The binder covers a patch of a NUDIX domain-containing protein from Chloroflexota where several tryptophans lie among polar and charged side chains. Loops make up most of this surface, with contributions from strands and a helix.

Target sequence: MDQGGGRTWDGRPVSPEPPYGATVVVYRRGVGGVEFLVLHRAHEGVGYEGEWAWTPPSGARYPGEPIEECAARELREETGLTLPLERTGYGDERWYVYMAEAEPGDEVRLGEEHDRCEWVGAEEAIRRCLPEQVSAPLRSVARDLEVDGC

Starting sequence of the 91-residue minibinder: MRKPVKSTLSQTPDGFYQTTEDGKPLEGPPYSLTIEISGDATEEELDRLERESKEELFEAMRNADNFFEAWNLYQMTRGSKKLIKEFRESQ

Predicted structure:
Amino acid sequence: MDQGGGRTWDGRPVSPEPPYGATVVVYRRGVGGVEFLVLHRAHEGVGYEGEWAWTPPSGARYPGEPIEECAARELREETGLTLPLERTGYGDERWYVYMAEAEPGDEVRLGEEHDRCEWVGAEEAIRRCLPEQVSAPLRSVARDLEVDGC
Amino acid sequence: MRKPVKSTLSQTPDGFYQTTEDGKPLEGPPYSLTIEISGDATEEELDRLERESKEELFEAMRNADNFFEAWNLYQMTRGSKKLIKEFRESQ
Repeated sequence: MDQGGGRTWDGRPVSPEPPYGATVVVYRRGVGGVEFLVLHRAHEGVGYEGEWAWTPPSGARYPGEPIEECAARELREETGLTLPLERTGYGDERWYVYMAEAEPGDEVRLGEEHDRCEWVGAEEAIRRCLPEQVSAPLRSVARDLEVDGC
Repeated sequence: MRKPVKSTLSQTPDGFYQTTEDGKPLEGPPYSLTIEISGDATEEELDRLERESKEELFEAMRNADNFFEAWNLYQMTRGSKKLIKEFRESQ
């Protein structure tokens, strides 16, 4: 039988079966166009702006947890948001990418892993979320939303 | 004197990592990082170890083939920092 899966840095179990987790690209429509929610990770300190400083919401799946529930749970744990999720065609068999539209009045309440967040346009989100593996879902969803004029 | 540490963080075959306390990496690919701290390590030595392990892991993350692999290596940066923190806090 399965001998167990991996674990996160703080010891939480991760599914031994793919997909292992999900990213949720959260966007909203503002007067200046589409904006994306990016989260600043607390791990390297408030002033750190290098690779993996900024990411969209994301996290790992528990053993036996349906992937859609994982995406919703991680979104809520990291941002306090509960939003309808749409599965995208992006990502791969190991890691799914969802998108979710927030309303202007939705309030972000960060969990312990993040110390601040911002709503930024597509170009800035892609520039800030490094390296390419981090920015790829933002770039893909931005293209789908036809935000190149924003 | 604080208890010495010899722990290896190894990626598992299914893409996550496991910590072994005997210093032996898991068999097979892809990546392992061993954290070894003598019982008399100074704060300067611990700071250097933290910086160097982070730099090594970020290099691996930059070269990862996909998001999941990079994410897993990122978890190892948290794991290595945790090991050093626990050493600092040990009696």

The binder meets the target mainly through its two helices and its second strand. All structures and outcomes here come from computation, not experiment. Mutations are always in the binder, and each mutant is compared with the parent sequence, the best design up to that point.

## Mutant 1: Phe16Tyr, Trp71Phe and Gln75Val

Phe16, on the second strand, rests against the target's Gly6, Val14 and Tyr20. In the second helix, Trp71 contacts target Thr8, Trp52, Ala60 and Trp95, while Gln75 hydrogen-bonds to the backbone of target Trp9. In our computational screen, this combination is predicted to weaken binding greatly. No reliable bound arrangement emerges. A smaller ring at 71 and a lost hydrogen bond at 75 are plausible causes, but their effects cannot be separated.

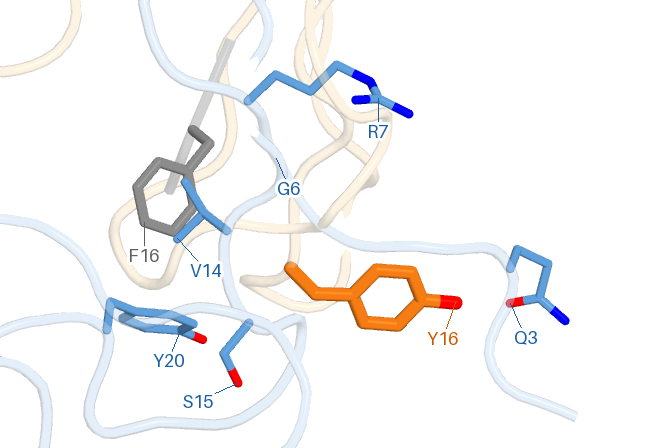
Phe16Tyr overlaid on the parent's pose near target Gly6, Val14 and Tyr20, with the old side chain gray, the new one orange and target residues blue. In every panel, a dashed line is a polar contact in that particular model; a bond that most other predictions lack is treated as absent in the text.

## Mutant 2: Thr77Ala

Thr77, in the second helix, only grazes the target's His43. The predicted verdict on Thr77Ala is strongly detrimental. The model cannot place this mutant with confidence, and so faint a contact does not explain why. Thr77 may help support the binder's own structure.

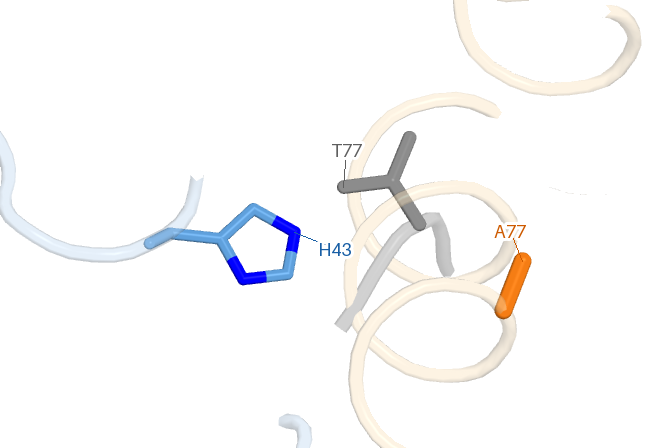
Thr77Ala overlaid on the parent's pose beside target His43.

## Mutant 3: Phe58Glu and Ala70Gly

Phe58, in the first helix, lies against the target's Glu51, and Ala70, in the second, brushes target Trp52. This mutant's predicted binding falls far below that of the parent sequence. No convincing complex forms in the model. Glutamate could repel Glu51, and glycine tends to destabilize helices, so either mutation might be responsible.

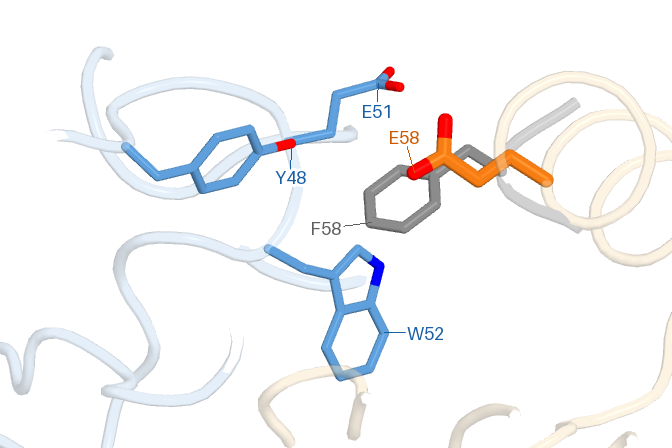
Phe58Glu overlaid on the parent's pose near target Tyr48, Glu51 and Trp52.

## Mutant 4: Trp71Glu

Trp71 spreads its large ring across the target's Thr8, Trp52, Ala60 and Trp95. As far as predicted binding goes, Trp71Glu is highly detrimental. The binder's placement becomes uncertain. Glutamate offers little nonpolar surface and is costly to remove from water, so this site probably needs a large hydrophobic side chain.

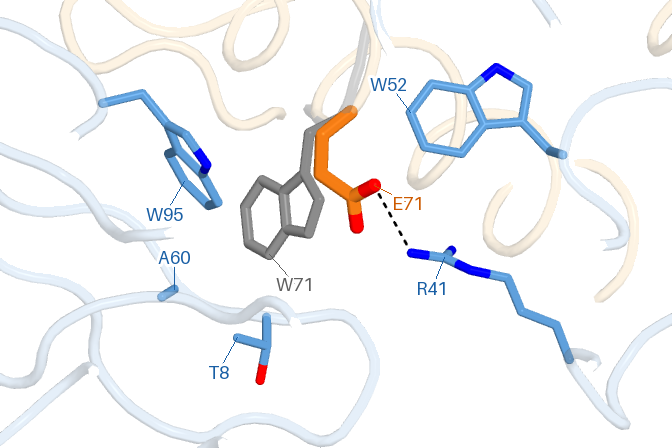
Trp71Glu with target Thr8, Trp52, Ala60 and Trp95.

## Mutant 5: Phe67Asn and Gln75Ile

Phe67, early in the second helix, nestles among the target's Trp52, Trp95, Gln133 and Val134. Gln75 holds the backbone of target Trp9. These mutations are predicted to leave a much weaker binder. Again the model finds no dependable pose. Small, polar asparagine would fill the aromatic site poorly, and isoleucine's side chain cannot hydrogen-bond, so both may contribute.

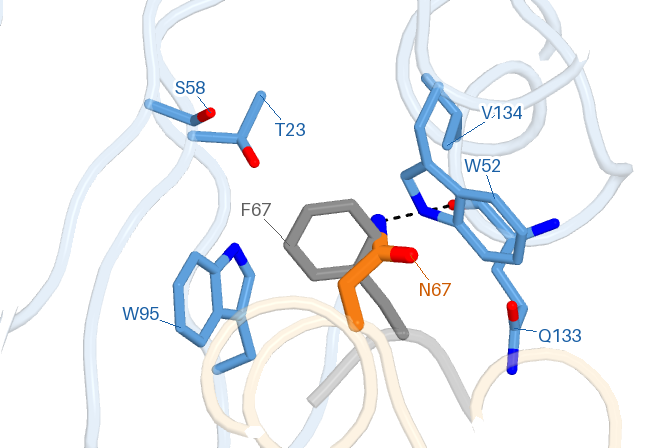
Phe67Asn with target Trp52, Trp95, Gln133 and Val134.

## Mutant 6: Gln75Thr

Here only Gln75 changes, the residue whose amide reaches the backbone of target Trp9. If Gln75Thr is made, predicted binding is poorer. Thr75 keeps no consistent contact with the target. Binder Ala70 gains contact with target Gln133, while binder Lys81 stops packing against target His43. Threonine is polar but probably too short to supply the hydrogen bond, which valine and isoleucine also cannot provide.

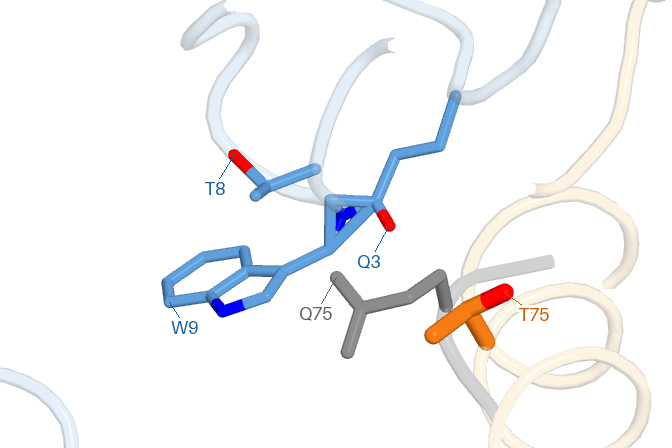
Gln75Thr with target Gln3, Thr8 and Trp9.

## Mutant 7: Met61Ala

Met61, in the first helix, leans on the target's Trp52. Our screen predicts that Met61Ala strengthens binding. The backbone of Ala61 now hydrogen-bonds to target Gln133, and binder Phe58 picks up contact with Trp52. Binder Phe16 and Tyr17 also gain contacts with target Pro16 and Thr8, respectively. Removing bulk seems to let the binder settle more closely. This mutant becomes the parent sequence.

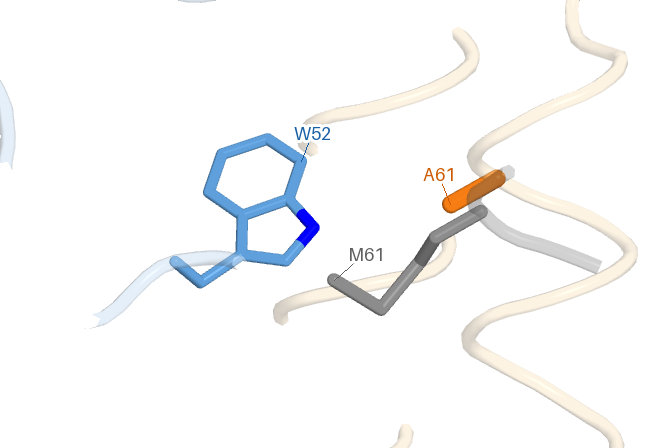
Met61Ala beside target Trp52.

## Mutant 8: Arg62Val, Ala70Leu and Gln75Met

Arg62, in the first helix, forms a salt bridge with the target's Glu51 and a backbone hydrogen bond to its Gln133. Ala70 touches target Trp52 and Gln133, and Gln75 both packs against and hydrogen-bonds to target Trp9. The computed verdict is severely detrimental.

Val62 hardly reaches Glu51 or Gln133, Leu70 contacts Trp52 and target Pro131, and Met75 keeps the packing without the hydrogen bond. Binder Ala61 and Phe67 lose Gln133, and binder Phe58 loses Trp52. The missing polar bonds probably matter, and leucine may wedge the surfaces apart.

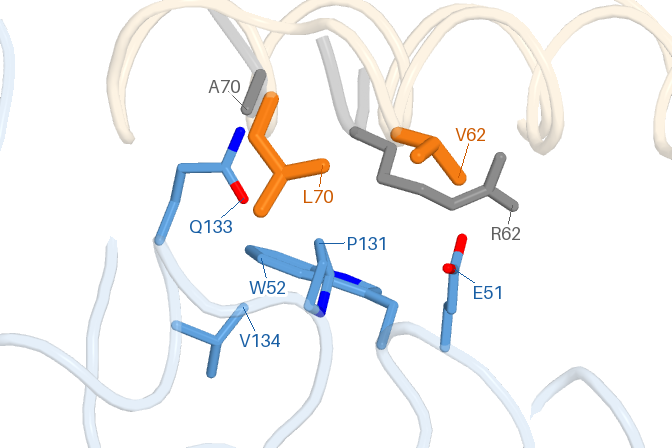
Ala70Leu and Arg62Val with target Glu51, Trp52, Pro131 and Gln133.

## Mutant 9: Phe16His and Phe67Tyr

Phe16 now covers the target's Gly5, Gly6, Val14, Pro16 and Tyr20, while Phe67 sits among target Trp52, Trp95, Gln133 and Val134. This mutant's predicted binding parallels that of the parent sequence. His16 gives up Pro16 but hydrogen-bonds to the backbone of Gly6, and Tyr67 keeps the same partners. Both sites appear to accept these similar rings, although opposing effects could cancel. The parent is retained.

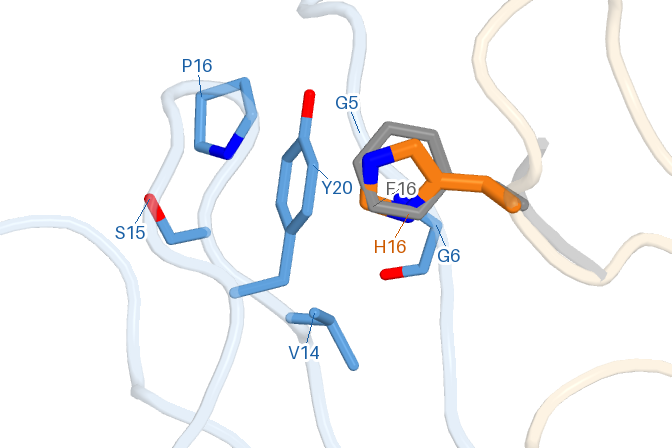
Phe16His with target Gly5, Gly6, Val14, Pro16 and Tyr20.

## Mutant 10: Pro29Ala, Phe67Tyr and Ser80Thr

Neither Pro29, in a loop, nor Ser80, in the second helix, touches the target consistently. Phe67 occupies its site by target Trp52 and Trp95. For predicted binding, this combination is beneficial. Tyr67 has the same neighbors, and Ala29 and Thr80 still lack steady contacts. Binder Tyr17 loses target Trp9, and binder Arg78 loses a hydrogen bond to target His43. These contacts do not explain the gain, and no single mutation can be credited. All three enter the parent sequence.

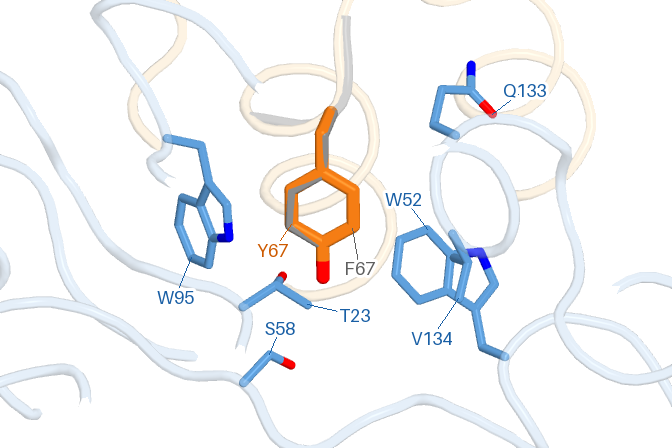
Phe67Tyr with target Trp52, Trp95, Gln133 and Val134.

## Mutant 11: Phe58Tyr and Tyr67Phe

Phe58 rests on the target's Glu51 and Trp52, and Tyr67 contacts target Trp52, Trp95, Gln133 and Val134. Moving a hydroxyl from one ring to the other is predicted to leave an equally good binder. Both rings keep their partners, and binder Arg62 gains contact with target Pro131. The rings seem to matter more than the hydroxyl. The parent stays.

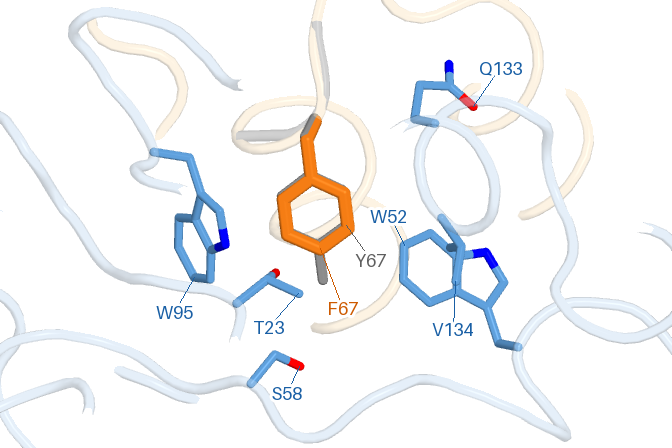
Tyr67Phe with target Trp52, Trp95, Gln133 and Val134.

## Mutant 12: Asp47Glu, Phe58Tyr and Tyr67Phe

The same two swaps, both beside target Trp52, are joined by a mutation at Asp47, a first-helix residue with no lasting target contact. With all three made, binding is expected to be comparable to the parent's. The contacts shift as in the previous mutant, and Glu47 does not engage the target. Lengthening this acidic side chain appears to matter little, and nothing is carried forward.

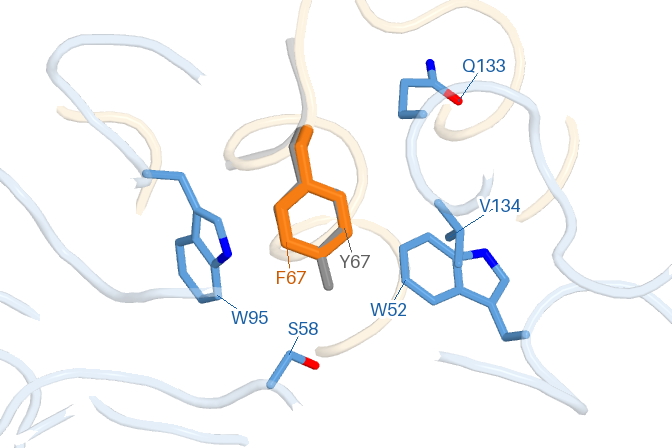
Tyr67Phe with target Trp52, Ser58, Trp95, Gln133 and Val134.

## Mutant 13: Phe58Tyr

Phe58, against the target's Glu51 and Trp52, now changes alone. Our screen predicts that Phe58Tyr leaves binding essentially unchanged. Tyr58 keeps both contacts. As in the last two mutants, binder Glu50 is no longer close to the like-charged target Glu44, without evident benefit. Either ring seems to serve, and Phe58 remains.

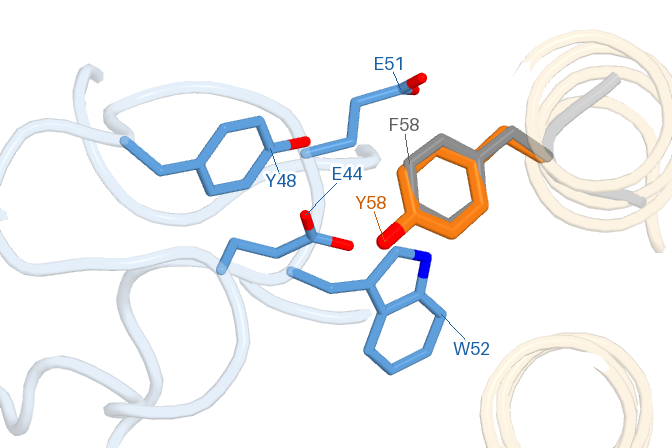
Phe58Tyr with target Glu44, Tyr48, Glu51 and Trp52.

## Mutant 14: Tyr17Trp, Tyr67Trp and Arg78Val

Tyr17, on the second strand, contacts the target's Thr8, and Tyr67 fills the site between target Trp52, Trp95, Gln133 and Val134. Arg78, in the second helix, lies against target Trp9 and His43, near Arg41, and forms a salt bridge with Glu113. The predicted verdict is detrimental.

Trp17 only skims target Arg7. Trp67 trades Trp52 and Val134 for target Ser58, while binder Trp71 gains Trp52. Val78 keeps its packing but loses the salt bridge. Oversized rings or the missing charge could each account for the decline.

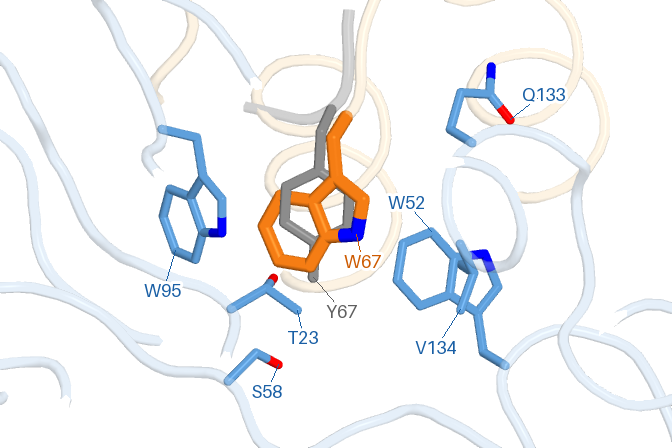
Tyr67Trp with target Trp52, Ser58, Trp95, Gln133 and Val134.

## Mutant 15: Tyr74Phe

Tyr74, in the second helix, lies against the target's Arg41 and Trp52 and hydrogen-bonds to its His43. The Tyr74Phe mutant matches the parent sequence in predicted binding. Phe74 packs against all three, and binder Trp71 gains contact with Trp52. The hydrogen bond appears dispensable, perhaps because packing compensates. Tyr74 is kept.

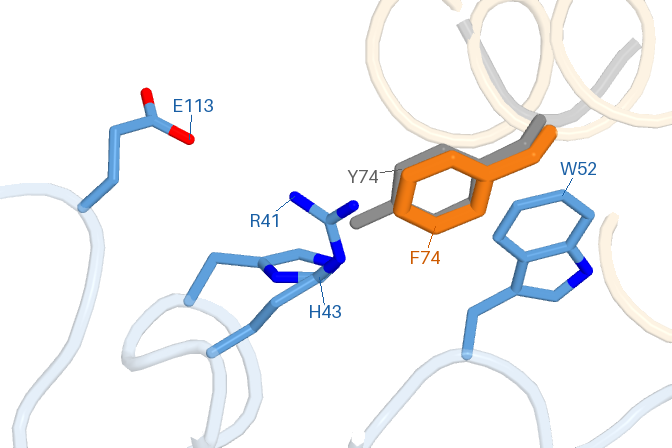
Tyr74Phe with target Arg41, His43, Trp52 and Glu113.

## Mutant 16: Tyr67Phe and Gly79Ala

Tyr67 sits by the target's Trp52 and Trp95, while Gly79, in the second helix, makes glancing contact with target Trp9. As far as modelled binding goes, this pair is neutral. Both positions keep their contacts, and binder Trp71 again gains Trp52. Alanine generally suits a helix better than glycine, but no advantage shows here, and the parent is unchanged.

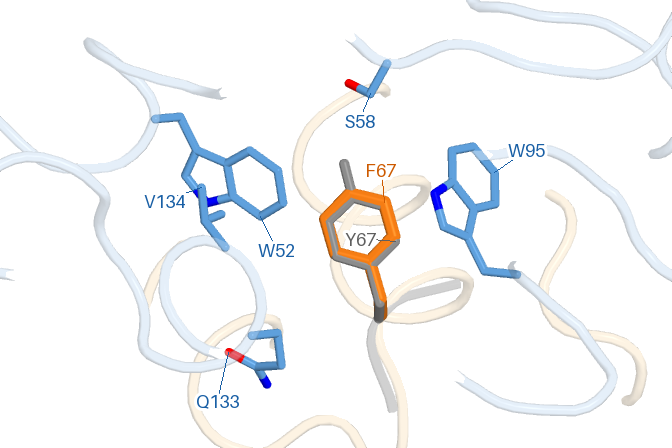
Tyr67Phe with target Trp52, Trp95, Gln133 and Val134.

## Mutant 17: Gly79Ala and Lys81Leu

Gly79 grazes the target's Trp9. Lys81, farther along the helix, hydrogen-bonds to the backbone of target His43 and forms a salt bridge with target Glu44. These mutations are predicted to leave a stronger binder.

Ala79 still only grazes Trp9, and Leu81 just brushes Glu44. Binder Arg78 switches its salt bridge from target Glu113 to Glu44 and is no longer near target Arg41. Binder Glu50 also ceases to lie close to Glu44. Less repulsion and a steadier helix may explain the gain. The previous mutant points toward Lys81Leu, but that mutation is never tested alone. Both are kept.

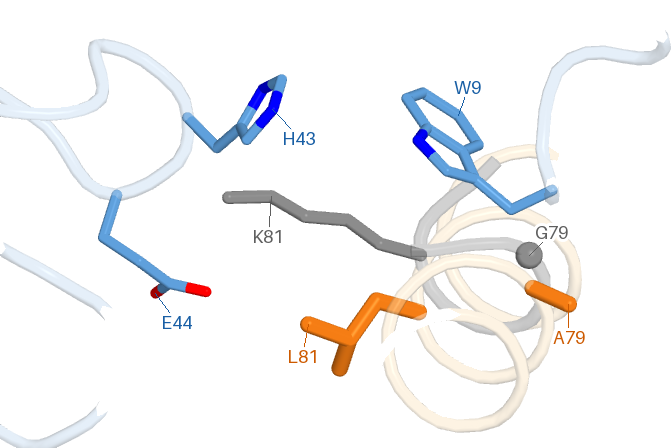
Lys81Leu and Gly79Ala with target Trp9, His43 and Glu44.

## What this target wants from a binder

Mutant 17 is the best design overall, with a confidently modelled interface and much stronger predicted binding than the start. It carries Pro29Ala, Met61Ala, Phe67Tyr, Gly79Ala, Ser80Thr and Lys81Leu.

Final sequence: MRKPVKSTLSQTPDGFYQTTEDGKPLEGAPYSLTIEISGDATEEELDRLERESKEELFEAARNADNYFEAWNLYQMTRATLKLIKEFRESQ

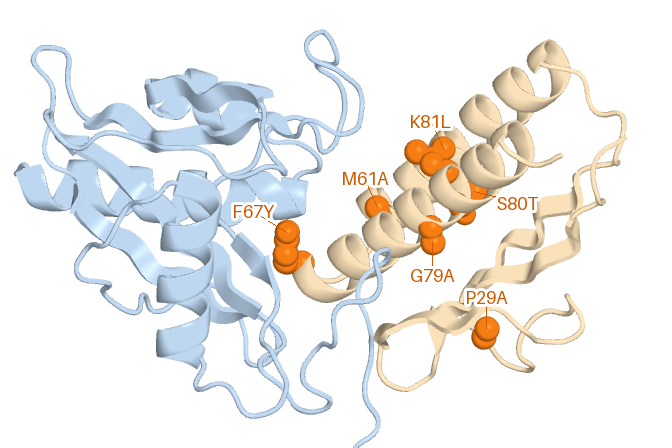
The final complex, with the target pale blue, the binder pale orange and side chains that differ from the start shown as orange spheres.

The predictions favor an aromatic core against the target's Trp52 and Trp95. On the binder, this means tryptophan at 71 and phenylalanine or tyrosine at 58, 67 and 74. Binder Phe68, never varied, extends this core to target Tyr20 and Arg94, and a ring at binder position 16 covers target Gly6, Val14 and Tyr20.

Around the core, the predictions favor alanine at binder position 61, where the backbone reaches target Gln133, and glutamine at 75, for the backbone of target Trp9. Binder Arg62 pairs with target Glu51, and binder Lys54 and Arg78 with target Glu44. Positive charge is not needed everywhere, since the best design has leucine at 81.

The clearest changes to avoid, each predicted to weaken binding on its own, are glutamate at 71, threonine at 75 and alanine at 77. Mutants with several changes also argue, less directly, against glutamate at 58, asparagine or tryptophan at 67, replacing Ala70 with glycine or leucine, and removing the arginines at 62 and 78.